# Engineering an antibody Fv against a DUF732 protein

The target is a DUF732 domain-containing protein from Mycobacteriaceae.

Target sequence: MRKTLTAIALLCLATPWSANAEPSKEDRVKAAFQDAGIPATEHHPAMLAFAVCLQRKAATHDAVVASLRSGDLKTFTKDQVESVVTISEQIWCPATDLK

Starting Fv, with heavy (HC) and light (LC) chains each numbered sequentially: VH: QVQLPESGPRLVKPSETLSLTCSVSGESINSKNFAWTWIRQHPGKGLEWIGNIFPRGPPNYSPSLKTRLTISIDTSKNQFYLRLNSATAADTAVYYCARSWQYEYDDVNRYGGMDVWGQGTTVTVSS VL: DIVMTQSPLSLPVTPGEPASISCRSSQSLEDRHGFILLDWYLQKPGQSPQLLIYLVSFRFSGVPDRFSGSGSGTYFTLKISRVEAEDVGVYYCMQTYQTPHTFGQGTKVEIK

A model of the two together, with the target as the first chain:
């Protein structure tokens, strides 16, 4: 007996009130990092994204990935660092910051 | 390459106005991503923040200097300025201009550091 | 005003040895969104200050990986894993959490 009514009701109750307000950049970056399996760090997700954008003003995508892999995100896999940089570029960085 | 040379008189008489110019080269001063900052360093002492200004925003001033201090910006000349009225010997210092990265969110500025500094100019206030 | 207190104020070092500088703020530097607005600068003899670390722990472009920053709340640390002769100078922490922005007193690192 597979009654999905409770599951549907839970989905309806879980409808975010944010339907009247768009998620902030902070919330979107946090969610995207979580969805990509990015490990928690001592850096807040928004702070990490901001630091990526500052670096991208002076360096290419690949150079920033390499820099983070050798530095602050050295415990992350290559794919995790790539996701951090890509997500930050898509959600946080102004287009004028992307070298 | 971005450069921020400071210029202005190196000797100022007491009670006169200390006036400095920071000339920005290699980029436009009219970017929302930056604030333009004045820092000073008294002889043998540490660094002191004087204030900053945004291209379209109001200046922010150190409370200790606020009553004598004006920071202004001229985007057409790619320059920003420091004026400190009623100079005294206590204003003798090396003056630096610097570029601060910044982002505004929820009406709050967040700074990512001063990544470009001028070479500094020594101003002596003496009779 | 947020007071930034550095320790030690003078740090004689032998090249190849580690060094650690602390910075304590008179109040938390963390905003409601998790941003911690604390930077580190180095002023080498006769030079303008240069950015080393921003946002507590991020190395600025070109800064060697022997430099690292950490901390939260009101207590922050800059570490140099193996001091080199070129690392001499005065190190400053700076908060930009609120105006006026304020520096620590500086820590003079010199070869003994």
């Amino acid at each position: 007996m597979r009654k999905t009514l409770t599951a549907i009701a839970l989905l309806c109750l879980a409808t975010p009130w944010s339907a009247n307000a768009e998620p902030s950049k902070e919330d979107r970056v946090k969610a995207a990092f979580q969805d990509a399996g990015i490990p928690a760090t001592e850096h807040h997700p928004a702070m990490l994204a901001f630091a990526v954008c500052l670096q991208r003003k002076a360096a290419t995508h690949d150079a920033v990935v390499a820099s983070l892999r050798s530095g602050d995100l050295k415990t992350f896999t290559k794919d995790q660092v790539e996701s951090v940089v890509t997500i930050s570029e898509q959600i946080w960085c102004p287009a004028t910051d992307l070298k | 390459q971005v450069q921020l040379p400071e210029s202005g008189p190196r000797l100022v008489k007491p009670s006169e106005t200390l006036s400095l110019t920071c000339s920005v080269s290699g980029e436009s001063i009219n970017s929302k991503n930056f604030a333009w900052t004045w820092i000073r360093q008294h002889p043998g002492k540490g660094l002191e923040w004087i204030g900053n200004i945004f291209p379209r925003g109001p200046p922010n001033y150190s409370p200790s200097l606020k009553t004598r201090l004006t920071i202004s910006i001229d985007t057409s000349k790619n320059q920003f300025y420091l004026r400190l009225n009623s100079a005294t010997a206590a204003d003798t210092a090396v003056y630096y201009c610097a570029r601060s990265w910044q982002y505004e969110y929820d009406d709050v500025n967040r700074y990512g550091g001063m990544d470009v500094w001028g070479q500094g100019t020594t101003v002596t206030v003496s009779s | 005003d947020i007071v930034m207190t550095q320790s030690p104020l003078s740090l004689p070092v032998t090249p190849g040895e580690p060094a650690s500088i602390s910075c304590r703020s008179s109040q938390s530097l963390e905003d409601r969104h998790g941003f911690i607005l604390l930077d580190w600068y180095l002023q080498k003899p006769g030079q303008s200050p240069q950015l080393l670390i921003y946002l507590v722990s991020f190395r600025f472009s070109g800064v060697p990986d022997r430099f690292s920053g950490s901390g939260s709340g009101t207590y922050f640390t800059l570490k140099i894993s193996r001091v080199e002769a070129e690392d001499v100078g005065v190190y400053y922490c700076m908060q930009t959490y609120q105006t006026p922005h304020t520096f620590g007193q500086g820590t003079k690192v010199e070869i003994k």

All structures and binding outcomes here are predictions, with no experimental measurements behind them.

## Round 1: LC Phe35Lys and LC Arg59Thr

Together, LC Phe35Lys and LC Arg59Thr sharply lower predicted affinity. In the starting design, LC Phe35 of CDR-L1 rests against target Ala46, Phe50 and Trp92, while LC Arg59 of CDR-L2 only grazes the target loop around Asp72. The variant has no reliable binding pose. A charged lysine probably suits the hydrophobic patch poorly, although the two effects cannot be separated. The starting Fv remains the working design.

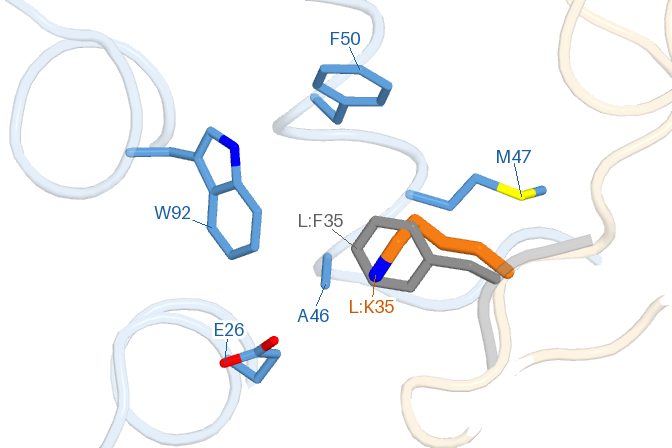
LC Phe35Lys overlaid on the earlier pose, with the old side chain gray, the new one orange, and target residues including Ala46, Phe50 and Trp92 blue. Dashes in these pictures mark polar contacts in a single prediction; the text counts only contacts that most of the models share.

## Round 2: HC Arg110Tyr and LC Phe35Ile

HC Arg110Tyr with LC Phe35Ile yields a binder predicted to grip the target less firmly than the working design. HC Arg110, in CDR-H3, has no lasting target contact, and the variant's placement is uncertain. Isoleucine keeps LC position 35 hydrophobic, so the patch may prefer a flat ring, but the HC change could also be responsible. Neither substitution is kept.

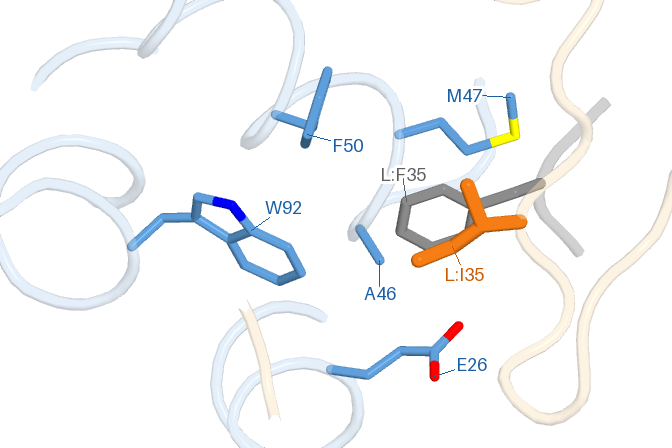
LC Phe35Ile beside target Ala46, Met47, Phe50 and Trp92.

## Round 3: HC Gln102Ser

In the HC Gln102Ser variant, modelled binding is weaker than in the working design. This CDR-H3 glutamine makes no consistent contact with the target, and the serine variant cannot be placed reliably. The contacts do not explain the loss, and the working design stands.

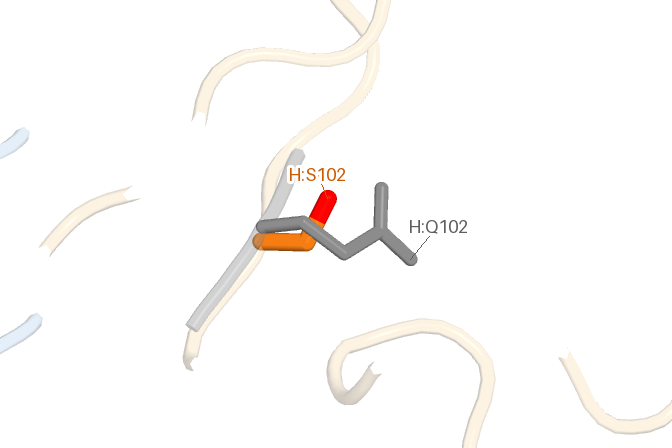
HC Gln102Ser, with no target residue close enough to draw.

## Round 4: HC Tyr111Phe and LC Leu55Thr

HC Tyr111Phe and LC Leu55Thr leave predicted affinity about the same. Neither ring at HC position 111, in CDR-H3, engages the target steadily. In CDR-L2, LC Leu55 touches target Met47 and Phe50, whereas the smaller threonine retains only Phe50. New contacts may compensate: HC Lys32 meets target Asp97, and LC Leu37 meets target Phe50. The pair is not carried forward.

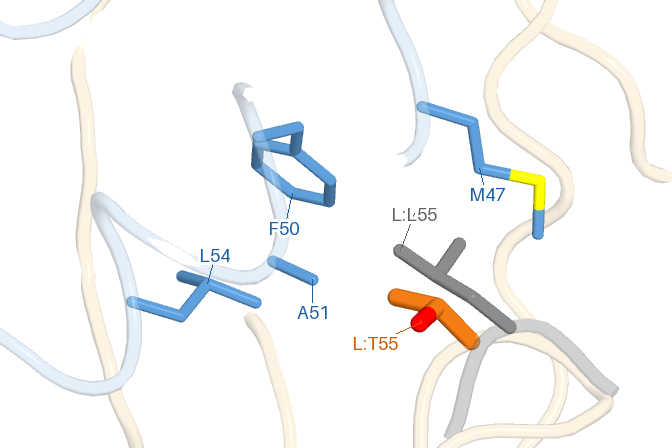
LC Leu55Thr beside target Met47, Phe50, Ala51 and Leu54.

## Round 5: HC Gly112Val

HC Gly112Val yields a binder expected to hold the target more firmly than the working design. The CDR-H3 glycine only brushes target Phe50, while valine supplies a branched hydrophobic side chain that settles against target Leu54. HC Phe34 also gains contact with target Lys57. Valine plausibly fills space beside a nonpolar helix face, and it joins the working design.

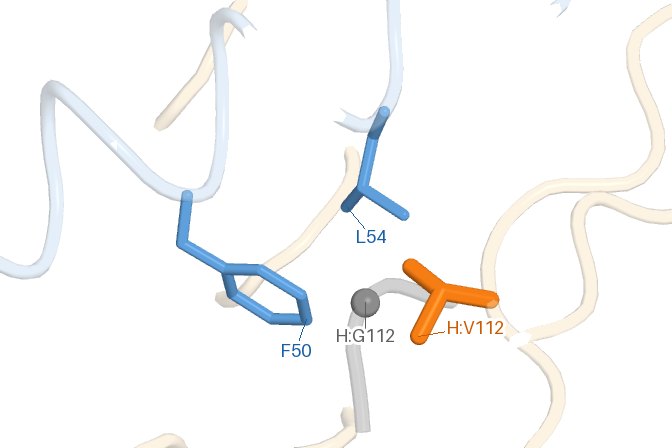
HC Gly112Val beside target Phe50 and Leu54.

## Round 6: LC Phe58Leu

In the LC Phe58Leu variant, computed binding is far weaker than in the working design. The CDR-L2 phenylalanine lies against target His43, Met47, Leu48 and Ala51, and with leucine no dependable pose emerges. Leucine is hydrophobic too, but probably cannot cover the same broad surface. Phenylalanine stays.

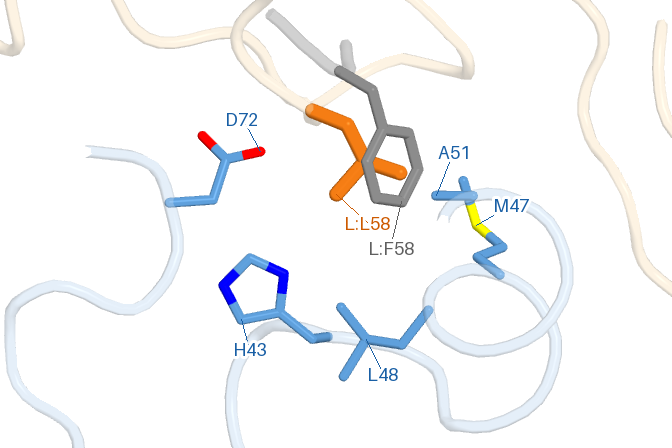
LC Phe58Leu beside target His43, Met47, Leu48 and Ala51.

## Round 7: HC Phe34Tyr

HC Phe34Tyr greatly lowers predicted affinity. Phenylalanine at this CDR-H1 position contacts target Lys57 and Ala58, but tyrosine holds neither. HC Asn33 also loses its hydrogen bond to the target Lys57 backbone, and LC Leu55 and LC Phe58 lose target Leu54 and Met47, respectively. New contacts from HC Val112 to target Phe50 and from LC Phe58 to target Asp72 do not compensate. The added hydroxyl may be hard to accommodate without shifting the interface, and the substitution is dropped.

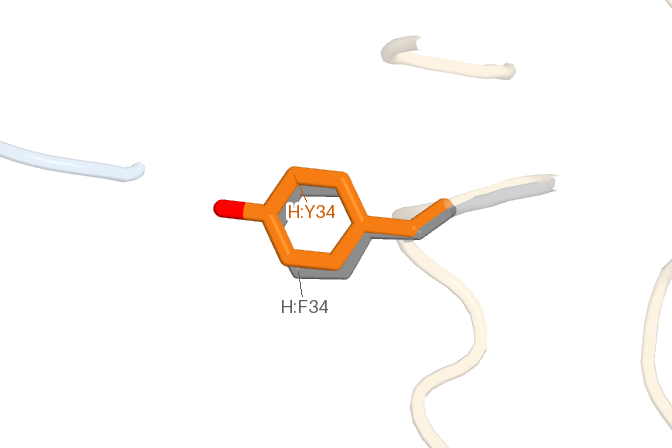
HC Phe34Tyr, with the old binder overlaid on the new pose and no target residue near enough to draw.

## Round 8: HC Asn33Tyr

HC Asn33Tyr gives a binder predicted to grip far less firmly than the working design. In CDR-H1, HC Asn33 nestles against target Lys57 and Asp97, hydrogen bonding to both backbones and to the lysine side chain. The variant's pose is unresolved, but a bulky ring seems unlikely to reproduce the geometry of a compact amide. Asparagine is retained.

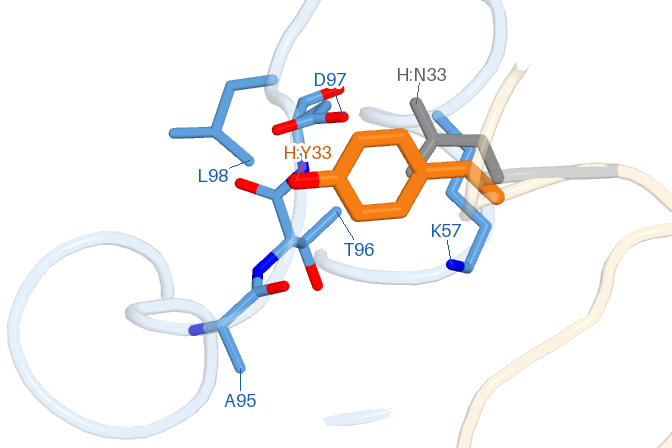
HC Asn33Tyr overlaid on the earlier pose, near target Lys57, Thr96 and Asp97.

## Round 9: HC Asn33Glu and LC Arg59Asn

With HC Asn33Glu and LC Arg59Asn, modelled binding is much weaker than in the working design. No trustworthy pose results, and either change could be at fault. Glutamate lacks the hydrogen bond donor of HC Asn33 and would bring negative charge near target Asp97. Asparagine cannot form the salt bridge that LC Arg59 now makes with target Asp72. Both substitutions are discarded.

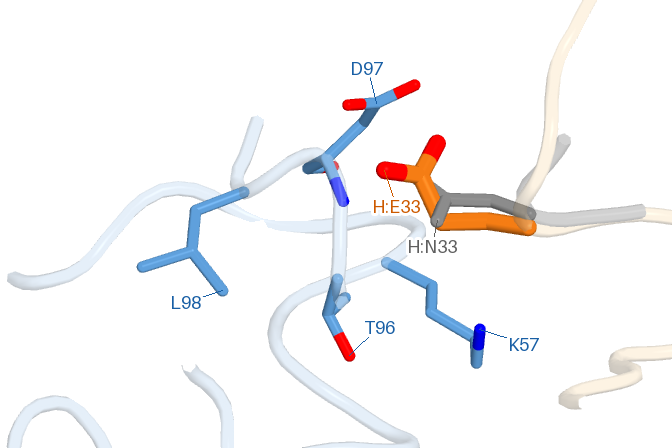
HC Asn33Glu overlaid on the earlier pose, near target Lys57, Thr96 and Asp97.

## Round 10: HC Arg99Trp

HC Arg99Trp lowers computed affinity by a wide margin. This CDR-H3 arginine only skims target Ala58, so direct contacts do not account for the loss. The variant has no well-defined pose, perhaps because the large indole disturbs the base of the loop. Arginine stays.

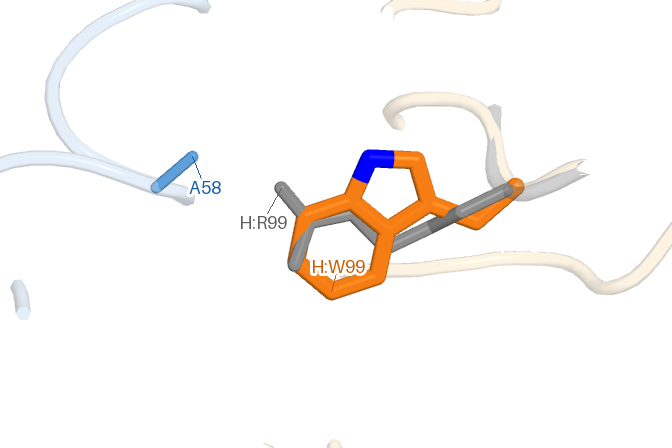
HC Arg99Trp overlaid on the earlier pose, near target Ala58.

## Round 11: HC Glu27Tyr

HC Glu27Tyr yields a binder expected to hold less firmly than the working design. Neither residue contacts the target steadily, which suggests an indirect effect through CDR-H1. In that loop, HC Asn33 loses its hydrogen bond to the target Lys57 backbone, and HC Phe34 loses target Lys57 and Ala58. HC Val112 gains contact with target Phe50, but the substitution is not kept.

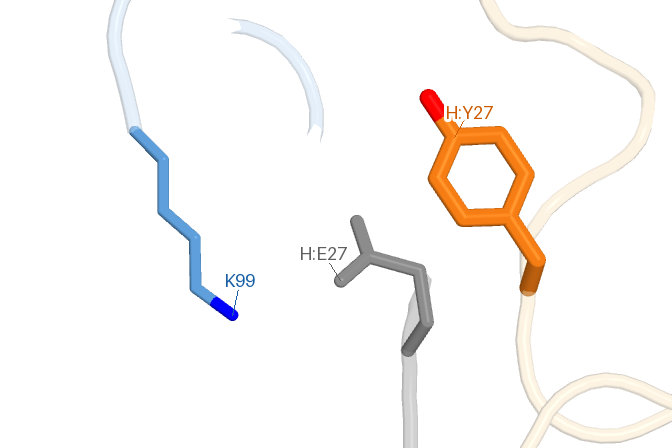
HC Glu27Tyr near target Lys99.

## Round 12: LC Phe58Ile

In the LC Phe58Ile variant, predicted binding is far weaker than in the working design. Like leucine, isoleucine removes the ring that spans target His43, Met47, Leu48 and Ala51 and leaves the binder's position uncertain. Hydrophobicity alone appears insufficient here, and phenylalanine remains.

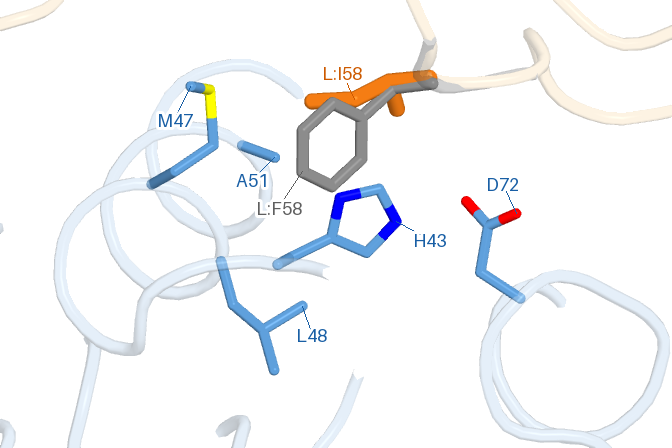
LC Phe58Ile overlaid on the earlier pose, near target His43, Met47, Leu48 and Ala51.

## Round 13: HC Asp115Asn

HC Asp115Asn greatly raises predicted affinity. The CDR-H3 aspartate hardly reaches target Ala58, and asparagine has no persistent target contact. Elsewhere, HC Trp101 gains a hydrogen bond to the backbone of target Leu54, while LC Leu55 loses contact with that residue. Removing a charge with little change in size may let CDR-H3 settle more favorably. The substitution enters the working design.

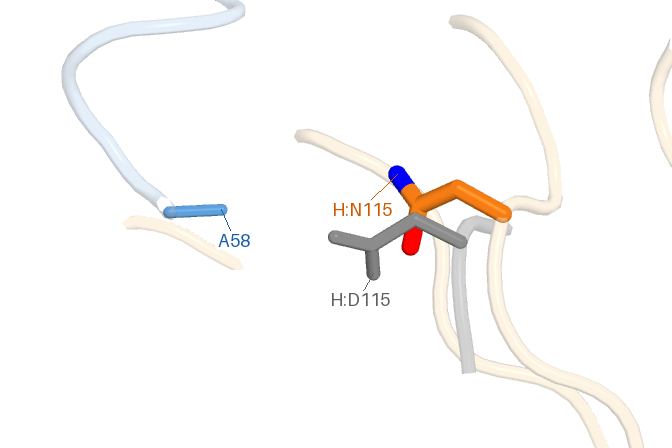
HC Asp115Asn near target Ala58.

## Round 14: HC Gln102Ser and LC Arg59His

HC Gln102Ser with LC Arg59His yields a binder modelled to grip more firmly than the working design. HC Gln102 by now hydrogen bonds through its backbone to target Lys57, and serine does the same. LC His59 keeps arginine's backbone hydrogen bond to target Asp72, replacing the salt bridge with a side-chain hydrogen bond and close packing. LC Leu55 also regains target Leu54.

Because HC Gln102Ser alone is unfavorable in round 3, it is tempting to credit histidine. The background has since changed, however, so neither effect is isolated. Both substitutions are carried forward.

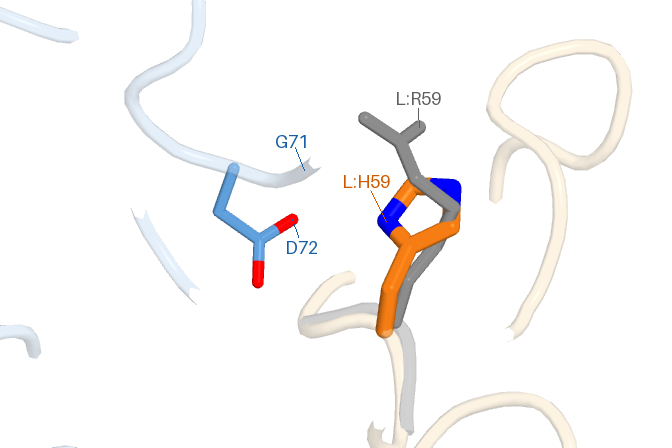
LC Arg59His beside target Gly71 and Asp72.

## Round 15: HC Lys32Ile

In the HC Lys32Ile variant, computed binding is weaker than in the working design. The CDR-H1 lysine lies against target Thr96, hydrogen bonds to it and forms a salt bridge with target Asp97. Isoleucine preserves only the packing against Thr96, so the lost polar interactions probably explain the decline. Lysine is kept.

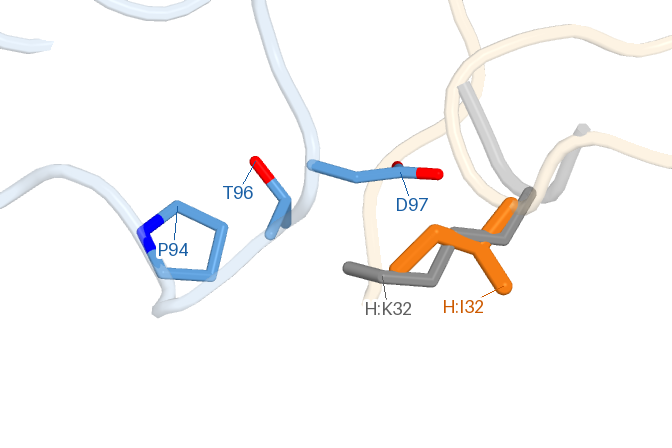
HC Lys32Ile beside target Pro94, Thr96 and Asp97.

## Round 16: HC Lys32Trp and LC Phe58Tyr

HC Lys32Trp and LC Phe58Tyr together lower predicted affinity steeply. The variant cannot be positioned with confidence. Tryptophan forfeits the salt bridge to target Asp97, while tyrosine adds a hydroxyl near the largely nonpolar patch at target Met47, Leu48 and Ala51. Either could contribute, and neither is adopted.

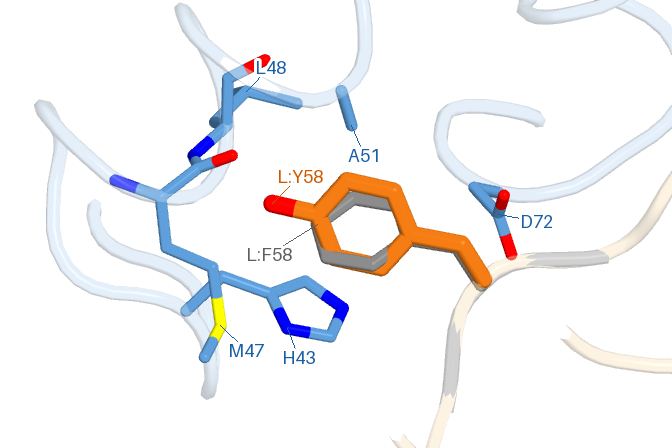
LC Phe58Tyr overlaid on the earlier pose, near target His43, Met47, Leu48 and Ala51.

## The final design

The best design comes from round 14 and carries HC Gln102Ser, HC Gly112Val, HC Asp115Asn and LC Arg59His. It is predicted to bind far more strongly than the starting Fv, through a confidently modelled interface.

Final sequence: VH: QVQLPESGPRLVKPSETLSLTCSVSGESINSKNFAWTWIRQHPGKGLEWIGNIFPRGPPNYSPSLKTRLTISIDTSKNQFYLRLNSATAADTAVYYCARSWSYEYDDVNRYVGMNVWGQGTTVTVSS VL: DIVMTQSPLSLPVTPGEPASISCRSSQSLEDRHGFILLDWYLQKPGQSPQLLIYLVSFHFSGVPDRFSGSGSGTYFTLKISRVEAEDVGVYYCMQTYQTPHTFGQGTKVEIK

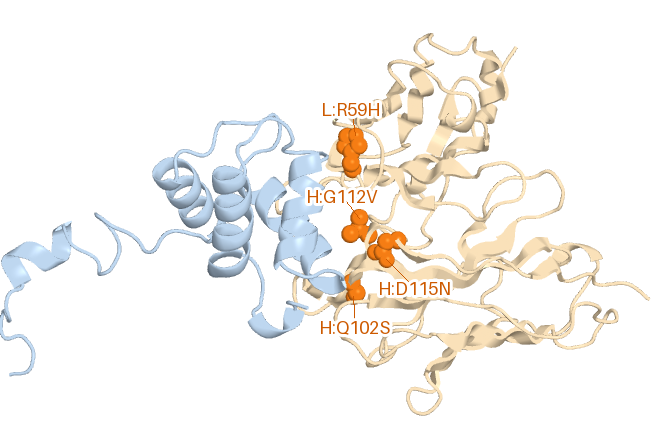
The final complex, with the target pale blue, the binder pale orange and the side chains that differ from the start as orange spheres.

## What this target wants from a binder

The predictions favor aromatic and aliphatic cover for the target's helical face from Ala46 to Leu54. LC Phe35 and LC Phe58 supply broad rings, supported by LC Tyr54, LC Leu55, HC Trp101 and HC Tyr103, while HC Val112 adds a compact hydrophobic contact.

Around that core, they favor matched polar groups: positive HC Lys32 opposite target Asp97, the small amide of HC Asn33 between target Lys57 and Asp97, and, in combination with HC Ser102, LC His59 at target Asp72. HC position 115 does better with a neutral amide than with aspartate, despite making no steady contact.

The predictions argue against aliphatic replacements for LC Phe58, a hydroxyl on HC Phe34, a nonpolar residue at HC position 32, and large rings at HC positions 27, 33 and 99. Replacing LC Phe35 also looks unfavorable, although that evidence comes only from paired substitutions.